# Nanobody replacements against a Flavobacterium IPExxxVDY family protein

The surface this nanobody covers on its target, an IPExxxVDY family protein from Flavobacterium, spans helices bearing aromatic and charged side chains, along with neighbouring strands and loops.

Target sequence: MCTLQILNRTNNGLLFFCQHSALYNLSFNNLTFNFDTTEFDRFRVYLNSIDSDYWEKEYENSIYEKKIPIPTLQNNFIILLNRYELEELKILVDFSHRARLLAPEEINYKMIYN

Starting nanobody: QVQLVESGGGVVQPGRSLRLSCAASGFTFRVLYMGWYRQAPGKQRELVARIYIAFGVPNYADSVKGRFTISRDNSKNTMYLQMNSLKPEDTAVYYCAANELDMDIRIKLHWGQGTQVTVSS

Co-folded model of the target and the binder:
């Protein structure tokens, strides 16, 4: 049985880690992801690399309201986000961002949770 | 428009190595995946290796794991397949492929012309 360690929470998301499985569990709106450490780190880096202005302009005439594509490993499946969803998701996966808002003695949580 | 040209195929003995190259032109941020497929005579084309461009994450067919390595040279828009410990079963035409997100936000697949790899003693 896995004791869950909550790493971050936002209005529409929850990130927690299971020590037993060594998986990050990321819930965001109607999506749930299960990542090992390498997959999670790469996902975090990718999200922070996205140029929202580029994609919103590239798809400004698309029939879809949400303009920012997040590719998946399925060749027939793309996730679409708007700018606000992307920003929330970036905050959710960057739990060190919360540590920057904490008192100095709370900085040690970052080393524990990473 | 993405265009793909393979090179590096040839005839080699079992246990030897080959390195395939795929030169891409017309590459855009809309290209999400690049990879190698192969087709042996009388068989269907099958995925060998794929790299997820945005994440740099490779994915391999079970039959080639540990022997083949996919990589990409960002400066030259060139993808490589390093094929070690080659077996007769690896004999096939190898195709470079790219998945591009089109302007209707659909995945469109582009193919190269293929390069022959033959492994025989």
């Amino acid at each position: 049985m896995c004791t869950l360690q909550i790493l971050n929470r936002t209005n529409n998301g929850l990130l927690f880690f299971c020590q037993h499985s060594a998986l990050y569990n990321l819930s965001f709106n109607n999506l749930t992801f299960n990542f090992d450490t390498t997959e999670f780190d790469r996902f975090r880096v990718y999200l922070n690399s996205i140029d929202s202005d580029y994609w919103e302009k590239e798809y400004e005439n698309s029939i879809y309201e949400k303009k920012i594509p997040i590719p998946t490993l399925q060749n027939n499946f793309i996730i679409l986000l708007n700018r606000y969803e992307l920003e929330e998701l970036k905050i959710l996966v960057d739990f060190s961002h919360r540590a920057r808002l904490l008192a100095p003695e709370e900085i040690n949580y970052k080393m524990i949770y990473n | 428009q993405v265009q793909l040209v393979e090179s590096g195929g040839g005839v080699v003995q079992p246990g030897r190595s080959l390195r395939l190259s795929c030169a891409a032109s017309g590459f855009t941020f809309r290209v999400l995946y690049m990879g190698w497929y192969r087709q042996a005579p009388g068989k269907q084309r099958e995925l060998v290796a794929r790299i997820y461009i945005a994440f740099g994450v490779p994915n391999y067919a079970d039959s080639v794991k540990g022997r083949f390595t996919i990589s990409r040279d960002n400066s030259k828009n060139t993808m490589y397949l390093q094929m070690n410990s080659l077996k007769p079963e690896d004999t096939a035409v190898y195709y470079c492929a790219a998945n591009e997100l089109d302007m209707d936000i659909r995945i469109k697949l582009h193919w190269g012309q293929g390069t022959q790899v033959t492994v025989s003693s």

All structures and binding changes here come from computation, not laboratory measurement. Numbering runs sequentially along each chain rather than following an antibody scheme. Each candidate makes replacements in the incumbent, the best nanobody so far.

## 1. Positions 33, 52, 55 and 105

Tryptophan in place of Tyr33, Tyr52 and Ile105, with serine in place of Phe55, underperforms the starting design in silico. Neither design docks convincingly, so contacts cannot explain the difference.

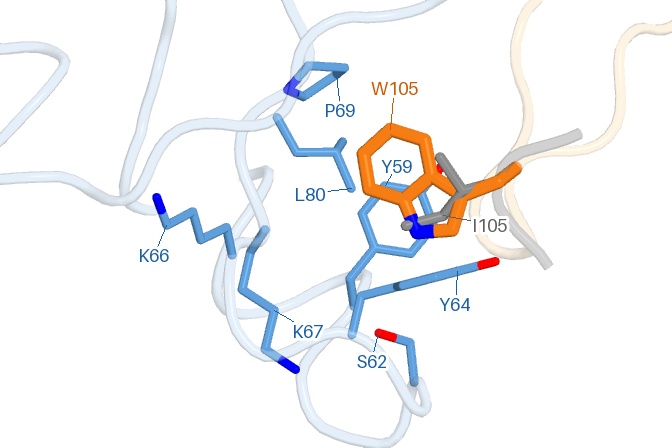
Tryptophan (new, orange) in place of Ile105 (old, gray), near target Tyr59, Tyr64, Pro69 and Leu80 (blue). Each close-up shows one of several predicted models, with close polar atoms joined by dashes; the text follows the consensus of the predictions, so the two can differ.

## 2. Positions 33 and 54

Phenylalanine in place of Tyr33 and arginine in place of Ala54 leave predicted binding about level. Phe33 in CDR1 only grazes target Pro71, Thr72 and Asn75, while Arg54 in CDR2 finds no lasting partner. The starting design stays.

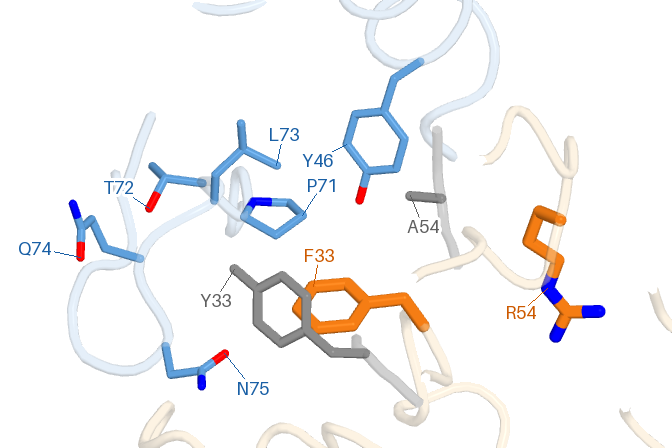
Phenylalanine in place of Tyr33 and arginine in place of Ala54, near target Tyr46, Pro71 and Asn75.

## 3. Positions 52 and 57

Asparagine in place of Tyr52 and isoleucine in place of Val57 are predicted to strengthen binding greatly. CDR2 now has a defined seat: Asn52 hydrogen-bonds to the target's Thr72 backbone, and Ile57 rests against target Glu39, Arg42 and Leu73. A short polar group and a longer hydrocarbon plausibly suit these spots, though their contributions are not separated. This candidate becomes the incumbent.

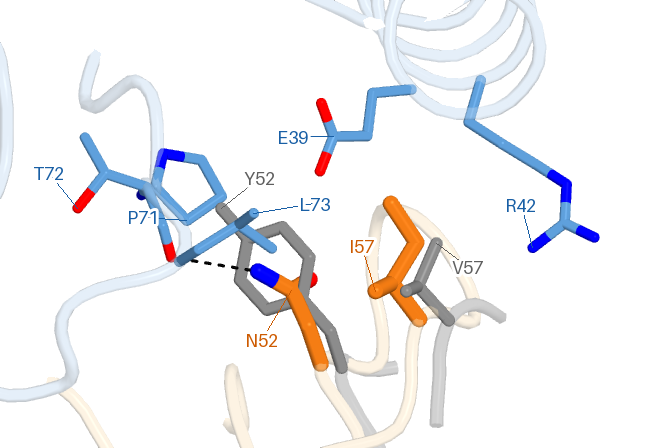
Asparagine in place of Tyr52 and isoleucine in place of Val57, near target Glu39, Arg42, Thr72 and Leu73.

## 4. Position 102

Glutamate in place of Asp102 is predicted to weaken binding. This CDR3 residue keeps its charge and its backbone hydrogen bond to target Tyr59, so the contacts leave the loss unexplained.

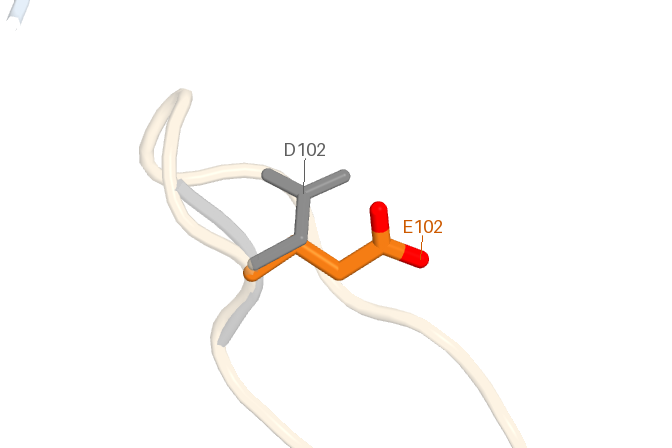
Glutamate in place of Asp102, with no target residue close enough to draw.

## 5. Positions 33 and 57

With threonine in place of Tyr33 and tryptophan in place of Ile57, the candidate underperforms in silico. Trp57 additionally reaches target Phe35 and Phe43 and bonds to the Glu39 backbone. However, Thr33 lacks tyrosine's hydrogen bonds to the target's Thr72 and Gln74 backbone, and binder Phe55 loses its backbone bond to target Arg42. The bulky indole may displace CDR2.

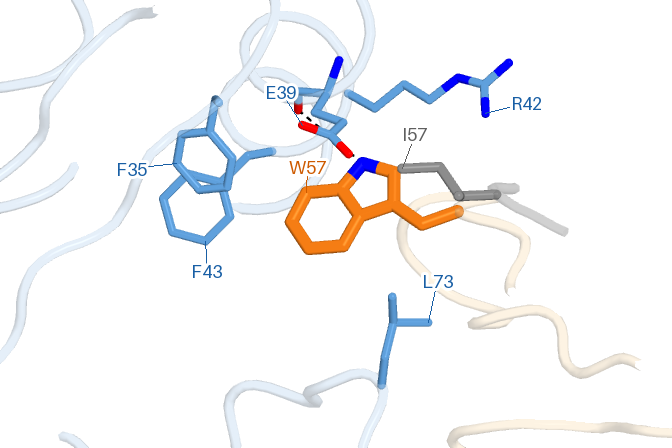
Tryptophan in place of Ile57, near target Phe35, Glu39, Arg42 and Phe43.

## 6. Position 107

Histidine in place of Ile107 is predicted to diminish binding. Isoleucine sits against target Asn76, whereas histidine merely brushes that area, and binder Ile57 and Met103 lose contact with target Glu39 and Tyr59, respectively. A nonpolar side chain seems to fit this CDR3 position better.

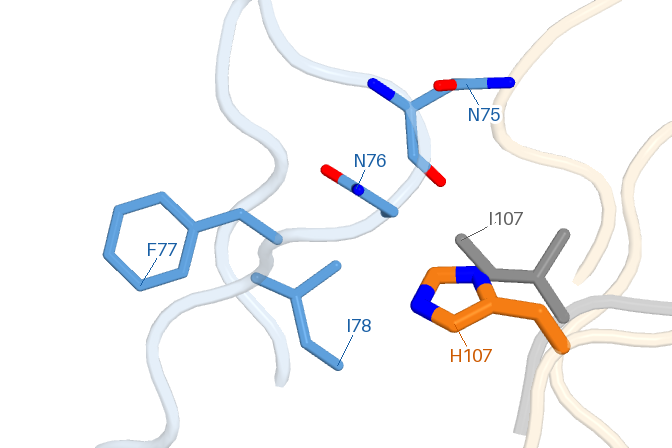
Histidine in place of Ile107, near target Asn75, Asn76, Phe77 and Ile78.

## 7. Positions 52 and 55

Tyrosine in place of Asn52 and isoleucine in place of Phe55 roughly match the incumbent in silico. Tyr52 trades the bond to target Thr72 for packing against Arg42 and Pro71. Ile55 meets only target Val45 and Tyr46, where phenylalanine spans helix and loop. New contacts, including binder Leu32 against target Trp55, may compensate. Neither replacement is kept.

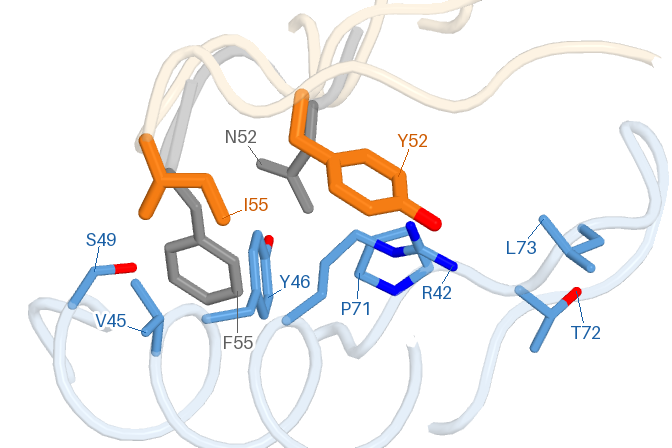
Isoleucine in place of Phe55 and tyrosine in place of Asn52, near target Arg42, Tyr46 and Pro71, with the old binder overlaid on the new pose.

## 8. Positions 57, 101, 104 and 107

This candidate has tyrosine in place of Ile57, alanine in place of Leu101, isoleucine in place of Asp104 and histidine in place of Ile107. It underperforms badly in silico and has no reliable placement. Alanine probably cannot fill leucine's space against target Tyr59, Pro69 and Ile78, but His107 is already unfavorable alone, so the blame may be shared.

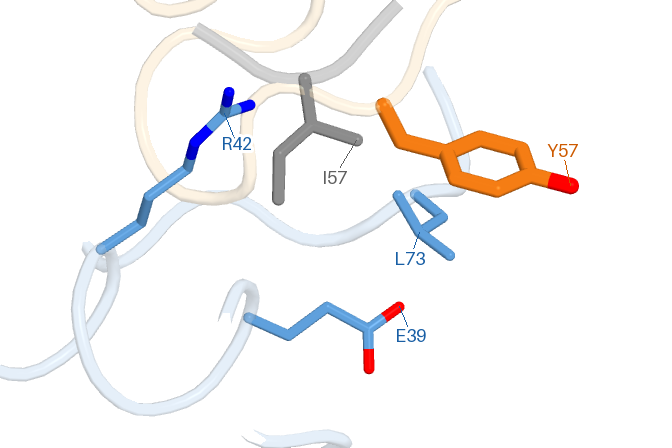
Tyrosine in place of Ile57, near target Glu39, Arg42 and Leu73.

## 9. Positions 30, 55, 99 and 101

Phenylalanine in place of Arg30, methionine in place of Phe55, isoleucine in place of Asn99 and valine in place of Leu101 are predicted to weaken binding sharply. The docking becomes uncertain. Losing Arg30's salt bridge to target Glu58, the ring at binder position 55 or leucine's reach could each contribute.

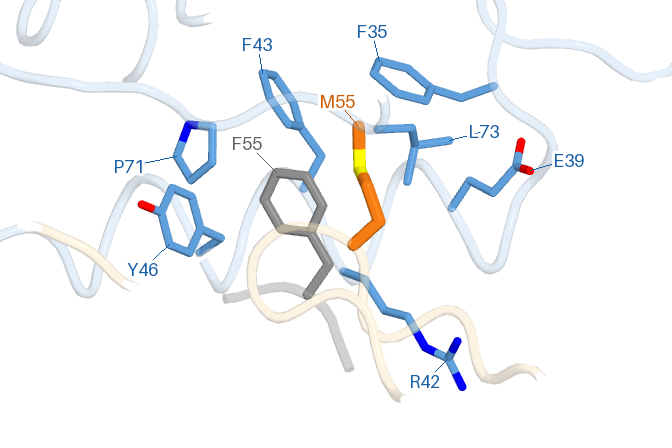
Methionine in place of Phe55, near target Arg42, Phe43, Tyr46 and Pro71.

## 10. Position 102

Alanine in place of Asp102 underperforms in silico. The backbone hydrogen bond to target Tyr59 passes from this residue to binder Leu101. Since glutamate also loses ground while keeping that bond, aspartate may help shape CDR3 itself.

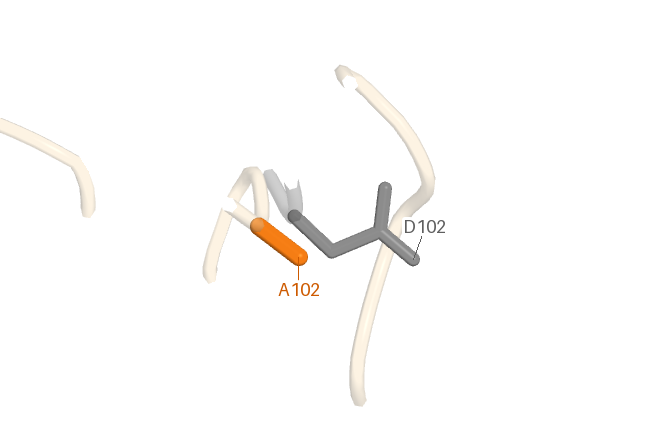
Alanine in place of Asp102, with the old binder overlaid on the new pose and no target residue near enough to draw.

## 11. Position 33

Asparagine in place of Tyr33 is predicted to boost binding greatly, making this the incumbent. The hydrogen bonds to the target's Thr72 and Gln74 backbone disappear, and Asn33 only skims target Asn75. Meanwhile, binder Leu32 gains target Ile78 and binder Ala54 gains target Pro71, although binder Phe55 leaves target Tyr46. Removing the ring perhaps lets neighbouring residues settle closer.

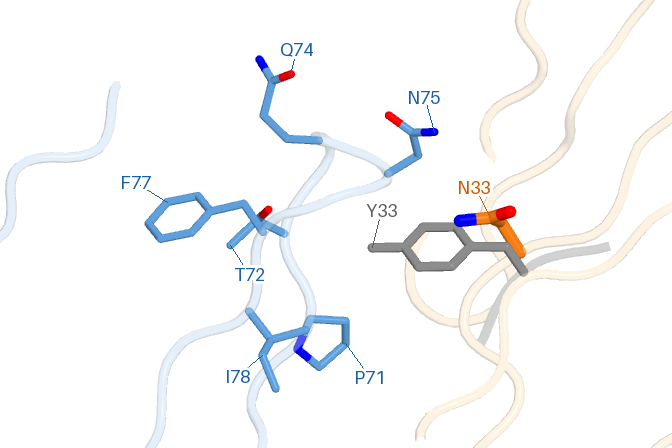
Asparagine in place of Tyr33, near target Pro71, Thr72, Gln74 and Asn75.

## 12. Positions 55, 56, 103 and 105

Tyrosine in place of Phe55, glutamate in place of Gly56, serine in place of Met103 and leucine in place of Ile105 together outperform the incumbent in silico. All four carry forward.

Tyr55 adds packing against target Tyr46 and Pro71 and bonds to the Pro71 backbone, presumably through its hydroxyl. Glu56 retains glycine's backbone bond to target Arg42. Leu105 adds target Pro69, while Ser103 gives up methionine's packing against target Glu58 and Tyr59. No single replacement can take the credit.

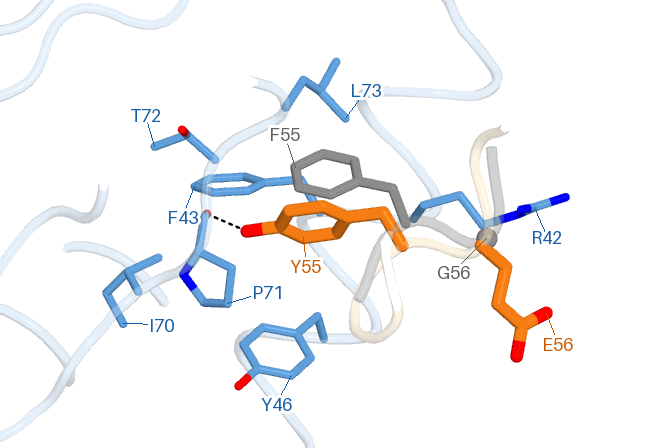
Tyrosine in place of Phe55 and glutamate in place of Gly56, near target Arg42, Tyr46 and Pro71.

## 13. Positions 30 and 55

Isoleucine in place of Arg30 and phenylalanine in place of Tyr55 are predicted to diminish binding steeply. Ile30 lies against target Trp55 and Pro69 but cannot form arginine's salt bridge to Glu58 or hydrogen bond to Tyr59. Phe55 loses the bond to target Pro71 and the contact with Tyr46. Both polar losses may matter.

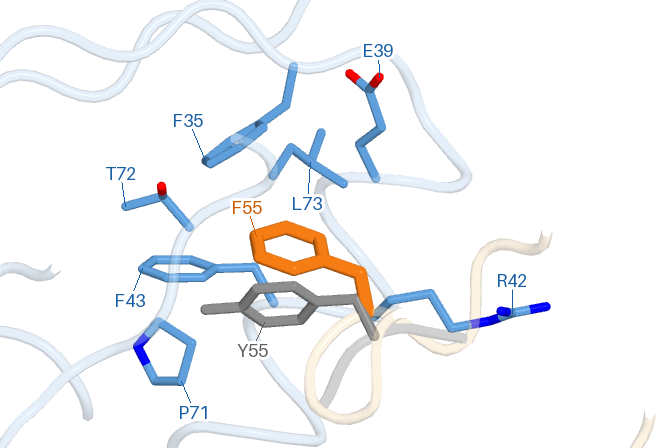
Phenylalanine in place of Tyr55, near target Phe35, Arg42, Phe43 and Pro71.

## 14. Positions 54 and 107

With serine in place of Ala54 and arginine in place of Ile107, the candidate underperforms by a wide margin in silico. Ser54 keeps alanine's contacts with target Tyr46 and Pro71, but Arg107 loses the packing against target Asn76 and Phe77. That echoes histidine at this position, though serine may also carry a cost.

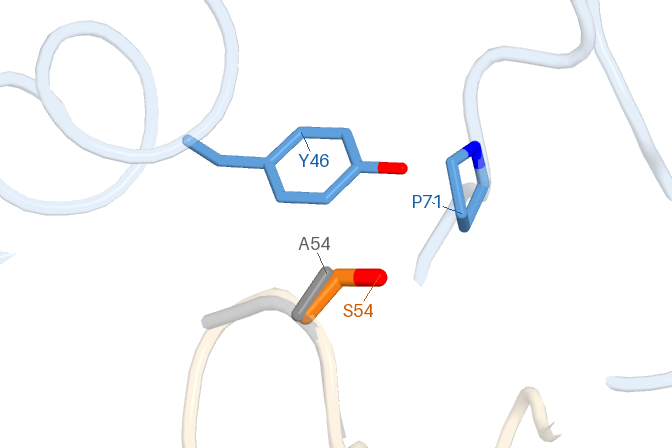
Serine in place of Ala54, near target Tyr46 and Pro71.

## 15. Position 33

Serine in place of Asn33 is predicted to weaken binding. It turns a glancing contact with target Asn75 into a hydrogen bond, so the contacts do not account for the decline.

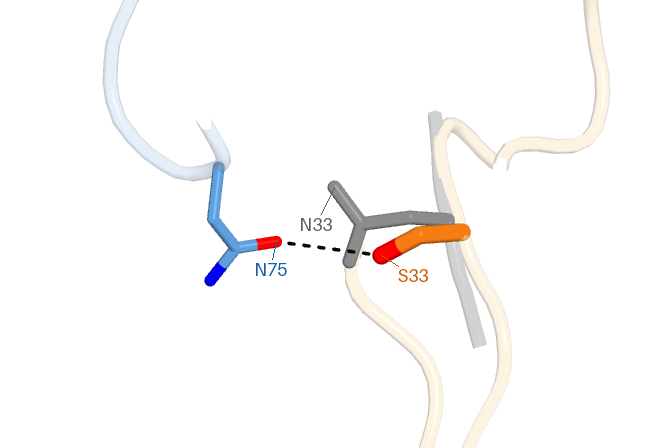
Serine in place of Asn33, beside target Asn75.

## 16. Positions 54, 99, 101 and 102

Threonine in place of Ala54, glycine in place of Asn99, isoleucine in place of Leu101 and tyrosine in place of Asp102 underperform heavily in silico. No dependable pose emerges. Disturbing Leu101's fit against target Pro69 and Ile78 is one possible cause, and losing Asp102 is another.

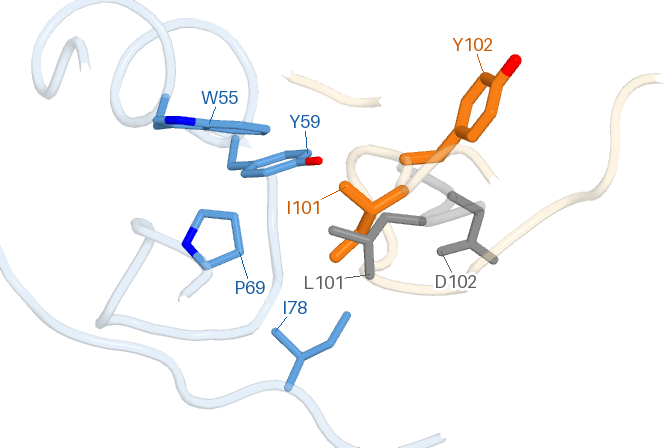
Isoleucine in place of Leu101 and tyrosine in place of Asp102, near target Trp55, Tyr59, Pro69 and Ile78.

## What the predictions favor

Candidate 12 is the best overall and far outperforms the starting design in silico. It carries Asn33, Asn52, Tyr55, Glu56, Ile57, Ser103 and Leu105.

Final nanobody: QVQLVESGGGVVQPGRSLRLSCAASGFTFRVLNMGWYRQAPGKQRELVARINIAYEIPNYADSVKGRFTISRDNSKNTMYLQMNSLKPEDTAVYYCAANELDSDLRIKLHWGQGTQVTVSS

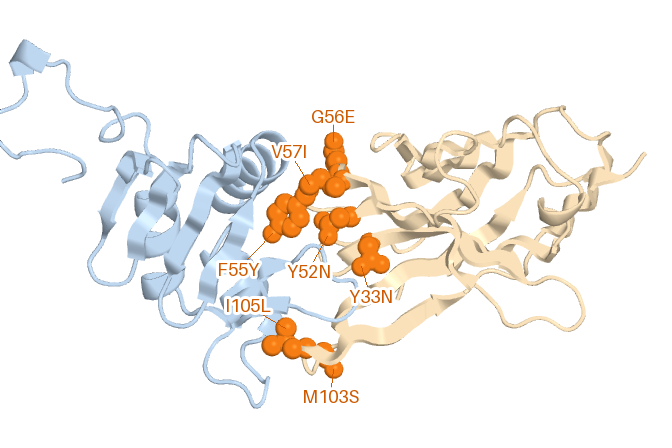
The final complex, with the target pale blue, the binder pale orange and side chains that differ from the start as orange spheres.

In CDR2, the predictions favor a hydrogen-bonding aromatic, Tyr55, bridging the target's Arg42 helix and Pro71. Around it sit small Ala54, aliphatic Ile57 and Asn52, whose amide meets the target backbone.

In CDR1, they favor positively charged Arg30 opposite target Glu58, aromatic Phe29 against target Tyr54 and Trp55, and Leu32 against target Pro71 and Ile78. At binder position 33, asparagine beats both tyrosine and serine.

In CDR3, aliphatic Leu101, Leu105 and Ile107 cover the target's strands and adjoining residues, including Pro69, Phe77, Ile78 and Leu80. At binder position 102, aspartate is preferred to glutamate or alanine.

The predictions argue against histidine at binder position 107. Less firmly, because other replacements accompany them, they also disfavor arginine there, large aromatics at 57 and replacing Arg30 or Leu101. An extra hydrogen bond is not enough to justify a replacement, as position 33 shows.